Researcher: The target is a SiaC family regulatory phosphoprotein domain-containing protein from Cytophagales.

Target sequence: MNSLYIDKETYTPFIHFNTTNNHFQISGESSSEDSNNFYNPVLTWLDNYLANDRRSIKFDIYISYYNTHSSQVVFQILDKMNSHAMKQHVSVDVNWHVGILDVDMKEDGEDFKEDFTALKFNILETQEA

Starting nanobody, numbered sequentially: QVQLQESGGGLVQPGGSLRLSCSASGSILYVRSFGWYRQALGKQRELVANIRRSGRTKYIDSVKGRFTISRDNAKNMVYLQMNSLKPEDTAVYFCNANPFGATSPSRRQDYWGQGTQVTVSS

This is the structural model for those sequences.
Amino acid sequence: MNSLYIDKETYTPFIHFNTTNNHFQISGESSSEDSNNFYNPVLTWLDNYLANDRRSIKFDIYISYYNTHSSQVVFQILDKMNSHAMKQHVSVDVNWHVGILDVDMKEDGEDFKEDFTALKFNILETQEA
Amino acid sequence: QVQLQESGGGLVQPGGSLRLSCSASGSILYVRSFGWYRQALGKQRELVANIRRSGRTKYIDSVKGRFTISRDNAKNMVYLQMNSLKPEDTAVYFCNANPFGATSPSRRQDYWGQGTQVTVSS
């Protein structure tokens, strides 16, 4: 199955789900009013991929801002990753990258960590430029 | 969509206690935090207490030690236990749900209940 690659745009993040090494990345802001159209192909791709892949995954998340619908999609993606870890008995390492001053995004990461106990979920603080 | 319904308000004497309840339904899996806000006559609505999915809580200074926010995830209920009530606590109390997303206050789109009146007078 081919890797998923979507360039960053003004209101939609960069997405690279690399099937060669199972390194998945989402980066940027997710604020599109049309987020269903952006994310439905991503969710479909992920469902198809995880149905057939049995390997461990490294998932780096660099979301600096997301609107309400995007955050629900992030929840759904993490839920699919959590299920993959449980069903395939593999390590899914999730790195939640937040700016050191972004209290709300850090708290969201802590909530996701509590929600998805099968993930190796790490909250990584970075100094903002 | 999230639907919120408050109950438990009423008239109470100073020093008394009330327990407010908020029933949440709908897309509650995506709620980041629940909160209680209050609005006294002629004043702006203000935060009272907030509870996150993890159980972490925040309170404004004027209610610390007297009010306790809690949630029962199995019943989708949020509570505000209000002890040692004072006349300045008189207000309409609103349950609030903050969904994931819009991490700054200026971009946040919250869900609100209709409110329940709390009156503290002798």

Modeller: Every binding outcome here is computed from predicted structures, with nothing measured.

Researcher: Tell me whether changing the binder's Y to M at position 30 in CDR1, with G to M at 101 and T to Y at 103 in CDR3, makes binding better or worse.

Modeller: The starting design has no reliable placement on the target, so the old contacts are unknown. Predicted binding is worse. The mutant cannot be placed either, leaving no structural explanation, and the start remains the baseline.

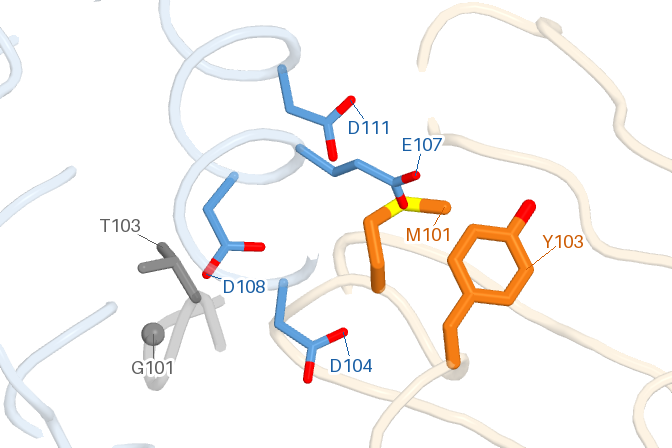
G to M at 101 and T to Y at 103 near target D104, E107, D108 and D111, with the old binder overlaid on the new pose (old side chains gray, new orange, target blue). In every panel, a dashed line is a polar contact in that particular model; only those that persist from model to model count as bonds in the text.

Researcher: How does R to Y at position 56 in CDR2, with G to S at 101, stack up against the baseline?

Modeller: Again the old contacts are unknown. The mutant is predicted to fall behind and is dropped. Its pose is too uncertain to say why.

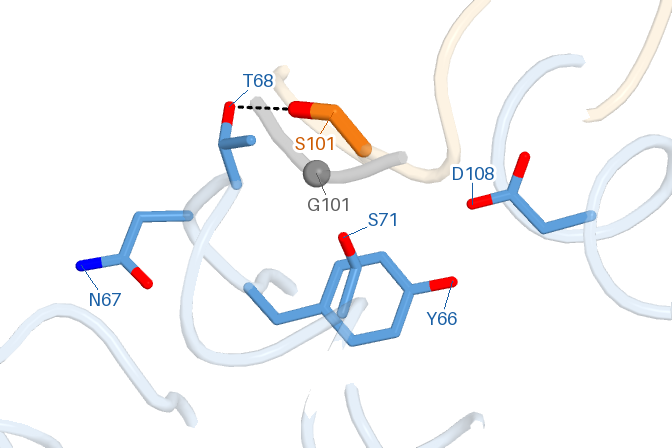
G to S at 101 near target Y66, T68, S71 and D108.

Researcher: Will the target be bound less tightly after L to K at position 29 in CDR1 and S to A at 54 in CDR2?

Modeller: Neither old residue has a known partner. The prediction is far tighter binding, making this the baseline. A credible pose appears, with binder K29 against target F75 and binder A54 against target E114. Lysine's long carbon chain and alanine's small methyl may suit these surfaces, but their contributions cannot be separated.

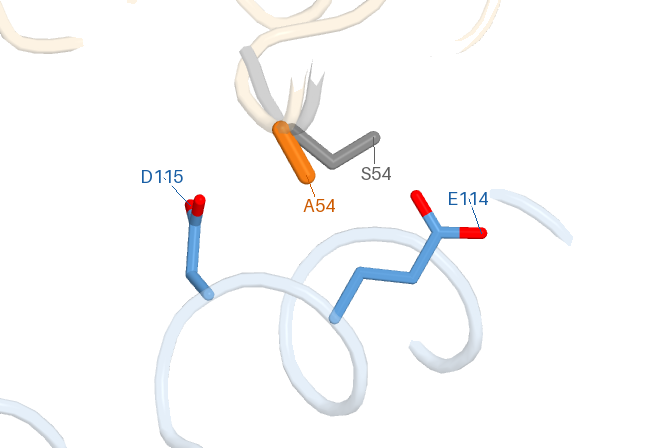
S to A at 54 near target E114 and D115, with the old binder overlaid on the new pose.

Researcher: Is the mutant with R to S at position 53 in CDR2 and A to L at 102 in CDR3 the better binder?

Modeller: Binder R53 rests on target F75 and forms a salt bridge with D115. Binder A102 touches target Y66 and M105, sharing a backbone hydrogen bond with Y66. The mutant is predicted far worse and is discarded. With no dependable pose, it is unclear which change is responsible.

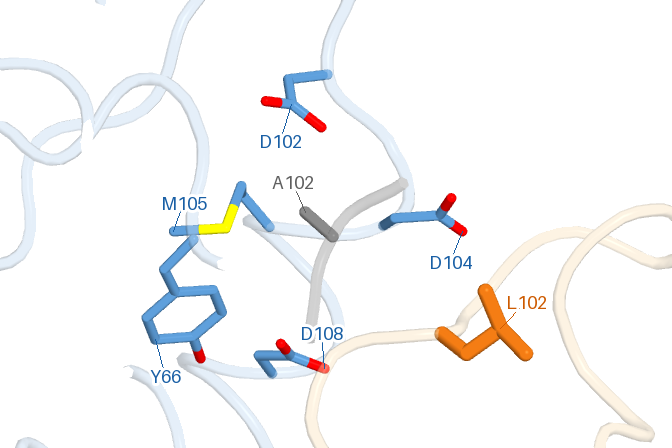
A to L at 102 near target Y66, D104 and M105, with the mutant overlaid on the earlier pose.

Researcher: Are R to Y at position 52 in CDR2, R to S at 53 and T to D at 103 tolerated without loss of affinity?

Modeller: Binder R52 pairs with target D111, binder R53 meets target F75 and D115, and binder T103 grazes target Y65 and D104. Predicted affinity falls sharply, so the baseline stays. The pose becomes uncertain. Removing two positive charges and adding a negative one plausibly suits this acidic surface poorly.

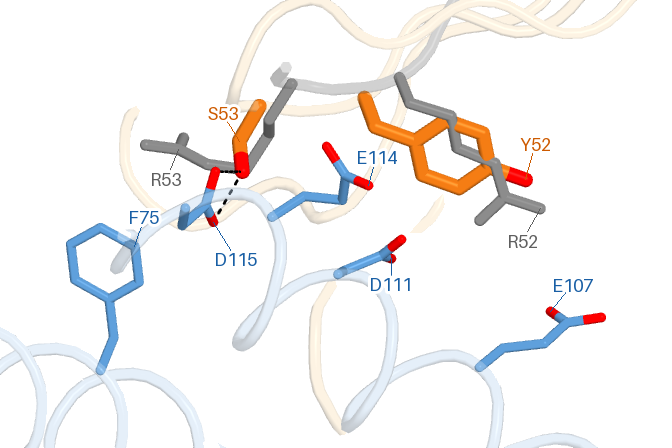
R to S at 53 and R to Y at 52 near target F75, D111 and D115.

Researcher: Tell me whether K to Y at position 29, G to I at 101 and A to K at 102 leave binding better or worse.

Modeller: Binder K29 lies on target F75, the backbone of binder G101 hydrogen-bonds to target D108, and binder A102 meets target Y66 and M105. Modelled binding is worse, and none is kept.

The pose shifts. Binder Y29 touches target F75 and hydrogen-bonds to D79, binder I101 meets target T68, S71 and Q72, and binder K102 only brushes target D108. Salt bridges to target D108 and D115 disappear, though one forms with E114. The new packing may not repay the lost bridges and backbone bonds.

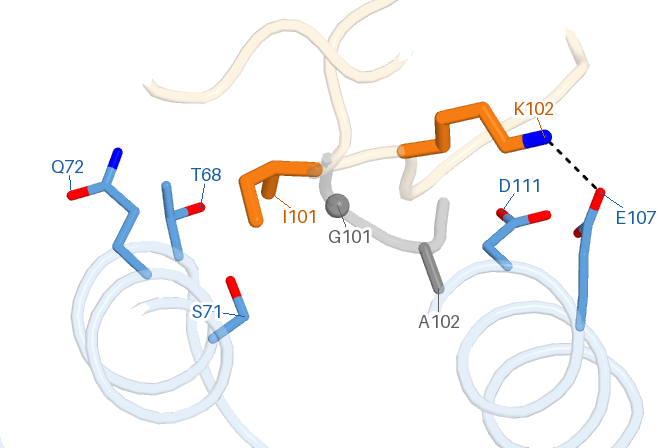
A to K at 102 and G to I at 101 near target T68, S71 and Q72, with the old binder overlaid on the new pose.

Researcher: How do R to S at position 53, N to Q at 98 in CDR3 and A to L at 102 compare with the baseline?

Modeller: Binder R53 contacts target F75 and D115, binder A102 contacts target Y66 and M105, and binder N98 has no consistent partner. The mutant is predicted far ahead and becomes the baseline.

Binder S53 and the backbone of A54 hydrogen-bond to target D115. Binder L102 keeps the backbone bond to target Y66 and lies against Y65 and D104, while binder R108 bonds to the backbone of target D104. Links from binder Y30 to target Q76 and binder R32 to target D108 are lost.

Only binder Q98 distinguishes this from the earlier double mutant at 53 and 102, so it makes the difference in this combination. It has no consistent target contact either, and may act by shaping CDR3.

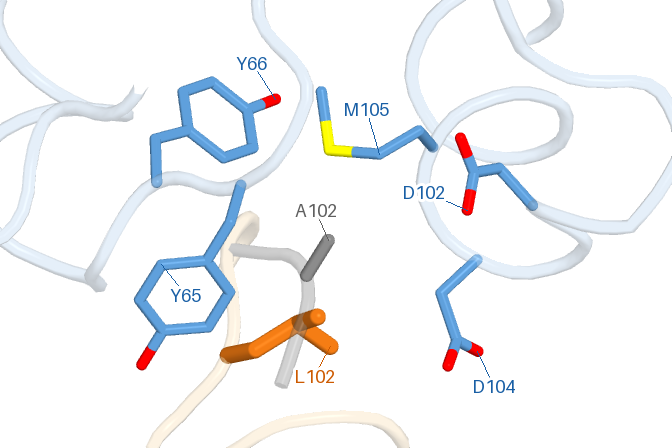
A to L at 102 near target Y65, Y66, D104 and M105.

Researcher: Will binding be less tight after V to M at position 31 in CDR1 and S to G at 106 in CDR3?

Modeller: Binder V31 makes no lasting contact, and binder S106 skims target D104. Binding is predicted tighter, and both carry forward. The new residues touch no more than the old, but binder K29 settles against target F75 and binder R32 regains its salt bridge with target D108. An indirect adjustment of the loops seems likely.

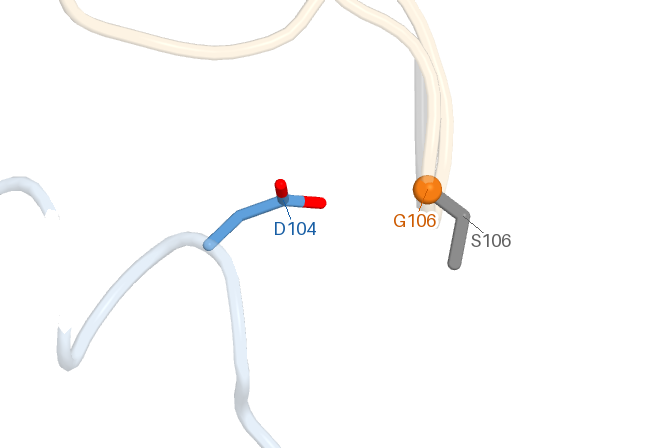
S to G at 106 near target D104.

Researcher: Do S to G at position 53, R to H at 56 and F to Y at 100 in CDR3 make a better binder?

Modeller: Binder S53 hydrogen-bonds to target D115, and binder R56 bridges to target D111 and E114. Binder F100 nestles among target F75, D108, D111 and F112, with a backbone bond to S71. The mutant is predicted far worse, so the baseline holds.

Binder G53 and H56 make only glancing contact. Binder Y100 retains most of the packing and adds a hydrogen bond to target D115, while other contacts rearrange. Losing arginine's salt bridges or burying a hydroxyl could be costly, but neither is isolated.

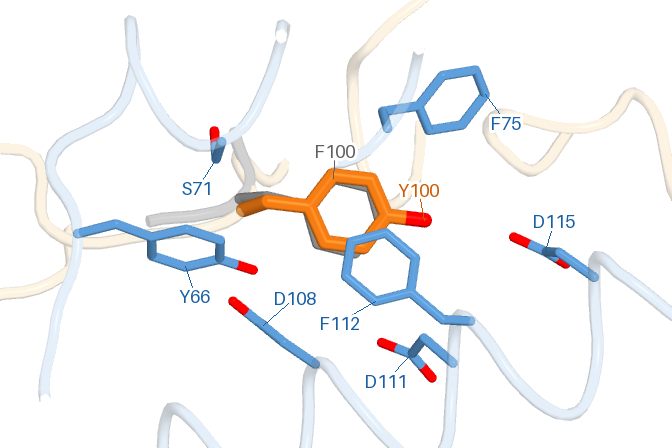
F to Y at 100 near target S71, F75, D108, F112 and D115.

Researcher: Are Y to I at position 30 and F to T at 100 tolerated?

Modeller: Binder Y30 lies across target Q72, F75 and Q76, and binder F100 sits among target F75, D108, D111 and F112. Much predicted affinity is lost, and the pair is rejected. No trustworthy pose remains. Smaller, branched side chains probably cannot cover what the two rings cover.

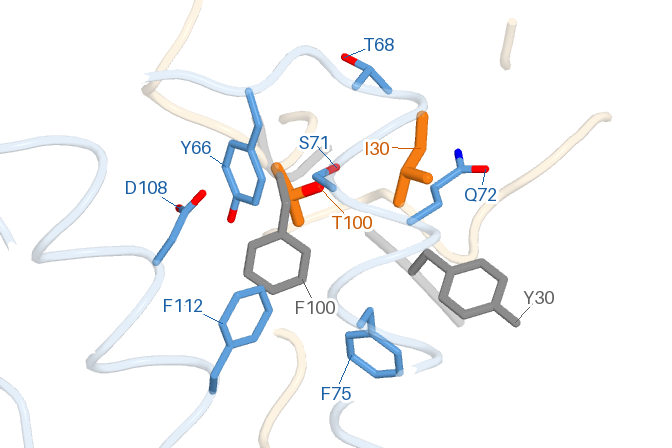
F to T at 100 and Y to I at 30 near target Q72, F75 and F112, with the mutant overlaid on the earlier pose.

Researcher: Tell me whether R to Y at position 52 alone is better or worse.

Modeller: Binder R52 forms a salt bridge with target D111. Computed binding is worse, so arginine stays. Tyrosine hardly reaches that aspartate and cannot pair with its charge, which suggests the salt bridge matters.

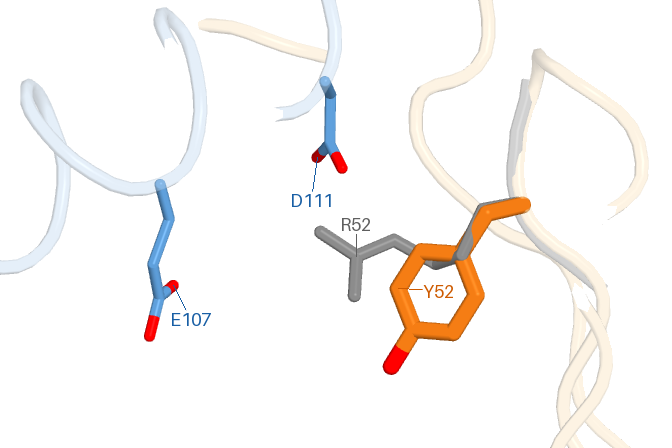
R to Y at 52 near target E107 and D111.

Researcher: How do Y to V at position 30, R to H at 52 and F to N at 100 stack up?

Modeller: The binder's two rings share target F75 and its surroundings, while its R52 pairs with target D111. The mutant is predicted far behind and is set aside. It cannot be placed reliably, perhaps because aromatic packing and a charge pair are removed together.

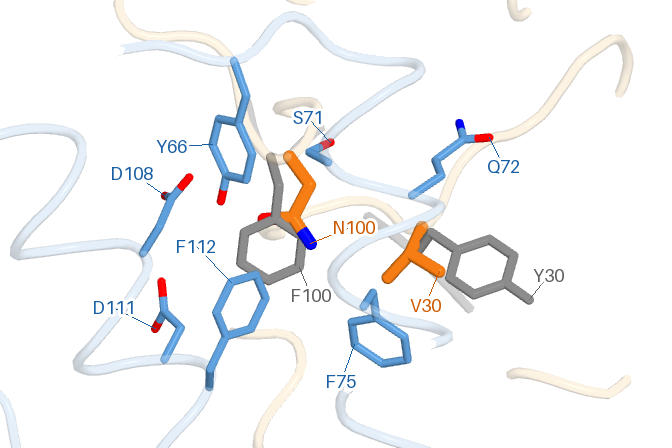
F to N at 100 and Y to V at 30 near target Q72, F75, D111 and F112, with the mutant overlaid on the earlier pose.

Researcher: Will the target be held less tightly after Y to G at position 30, S to A at 53 and R to T at 56?

Modeller: Binder Y30 covers target Q72, F75 and Q76, binder S53 bonds to target D115, and binder R56 pairs with target D111 and E114. Far weaker binding is predicted, leaving the baseline unchanged.

Binder G30 scarcely touches, T56 loses steady contact, and A53 rests on target F75. Binder R32 also loses bridges to target E107 and D108. Gains elsewhere apparently cannot replace the missing ring and polar contacts.

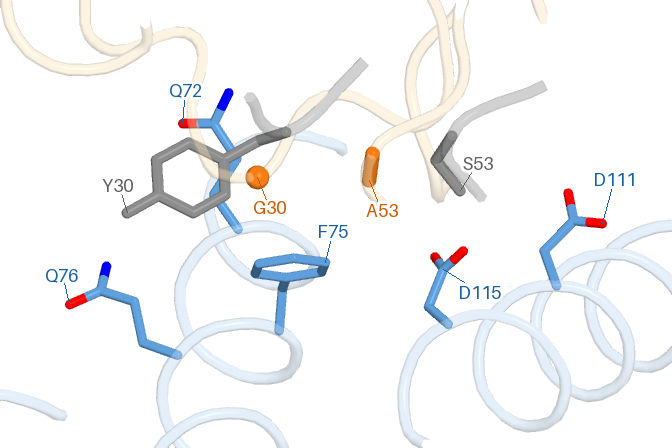
Y to G at 30 and S to A at 53 near target Q72, F75, Q76 and D115.

Researcher: Is the mutant with only T to D at position 103 the better binder?

Modeller: Binder T103 hydrogen-bonds through its backbone to target Y65. The mutant is predicted comparable, and threonine is retained. Binder D103 only grazes target Y65, but binder P105 now leans on that ring, possibly compensating.

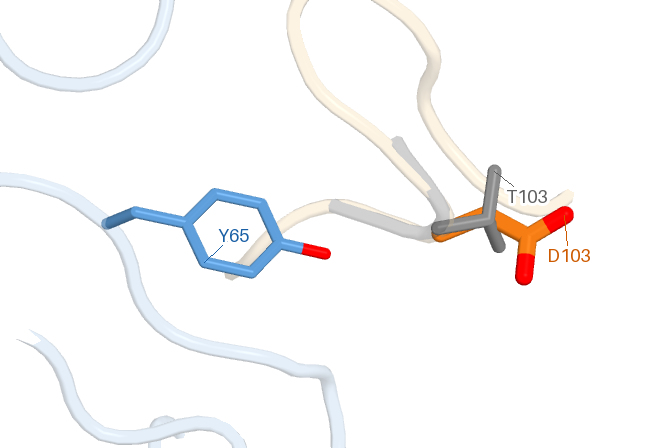
T to D at 103 near target Y65.

Researcher: Does affinity survive Y to V at position 30, G to I at 101 and T to I at 103?

Modeller: Binder Y30 covers target Q72, F75 and Q76, while the backbones of binder G101 and T103 bond to target D108 and Y65, respectively. Predicted affinity drops steeply, and none carries forward. No clear pose emerges. Valine may cover too little, and isoleucine may crowd the place where glycine fits.

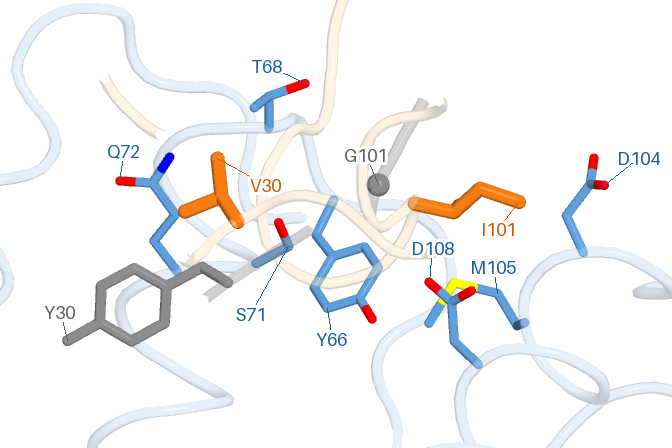
G to I at 101 and Y to V at 30 near target T68, Q72, F75 and D108, with the mutant overlaid on the earlier pose.

Researcher: Tell me whether S to I at position 33 in CDR1 leaves binding better or worse.

Modeller: Binder S33 has no persistent target contact. Predicted binding is better, and this becomes the baseline. Isoleucine has no such contact either, while binder R32 and R56 lose bridges to target D111 and binder L102 loses a backbone bond to target Y65. The contacts do not explain the gain.

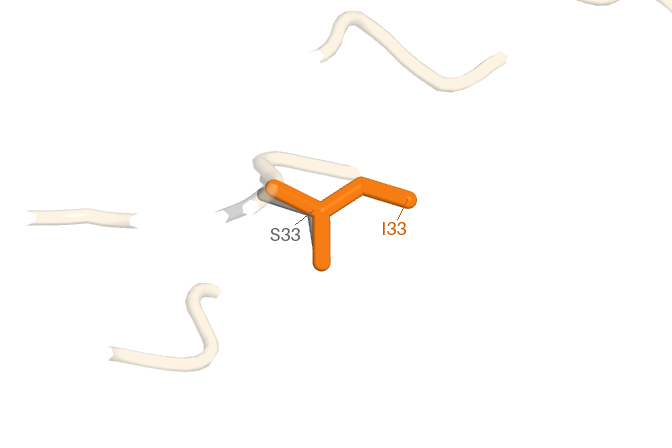
S to I at 33, with no target residue close enough to draw.

Researcher: Which design is best overall?

Modeller: That last mutant, predicted to bind far better than the start through a confidently modelled interface. It carries K29, M31, I33, S53, A54, Q98, L102 and G106.

Final sequence: QVQLQESGGGLVQPGGSLRLSCSASGSIKYMRIFGWYRQALGKQRELVANIRSAGRTKYIDSVKGRFTISRDNAKNMVYLQMNSLKPEDTAVYFCNAQPFGLTSPGRRQDYWGQGTQVTVSS

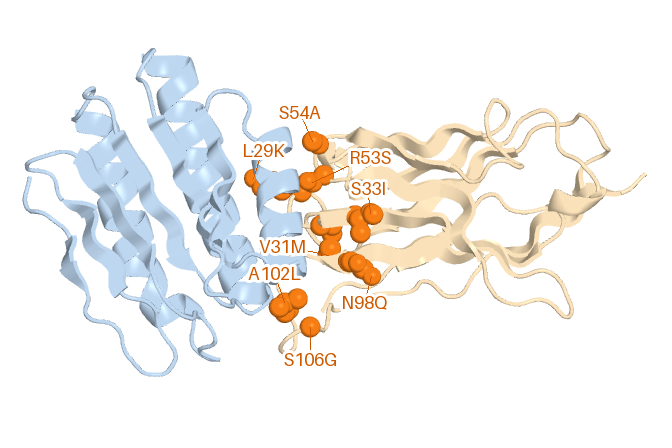
The whole final complex, with the target pale blue, the binder pale orange and side chains that differ from the start as orange spheres.

Researcher: What does this target want from a binder?

Modeller: The predictions favor aromatic rings around the target's helical F75: binder Y30 toward target Q72 and Q76, and binder F100 toward target F112, with binder K29 adding packing. They favor arginines at binder positions 32, 52, 56 and 108, facing the acidic target residues D104, E107, D108, D111 and E114, though only 52 is tested alone.

Small binder residues S53 and A54 fit beside target D115. In CDR3, G101 offers its backbone to target D108, and hydrophobic L102 rests on target Y65 while forming backbone bonds with target Y66 and T68. Binder Q98 and I33 also help in the combinations tried, despite lacking steady contact.

The predictions disfavor stripping positive charge from binder positions 52 and 56, shrinking the rings at 30 and 100, or enlarging G101. Apart from 52, those warnings rest on combined mutations, so each position's share remains uncertain.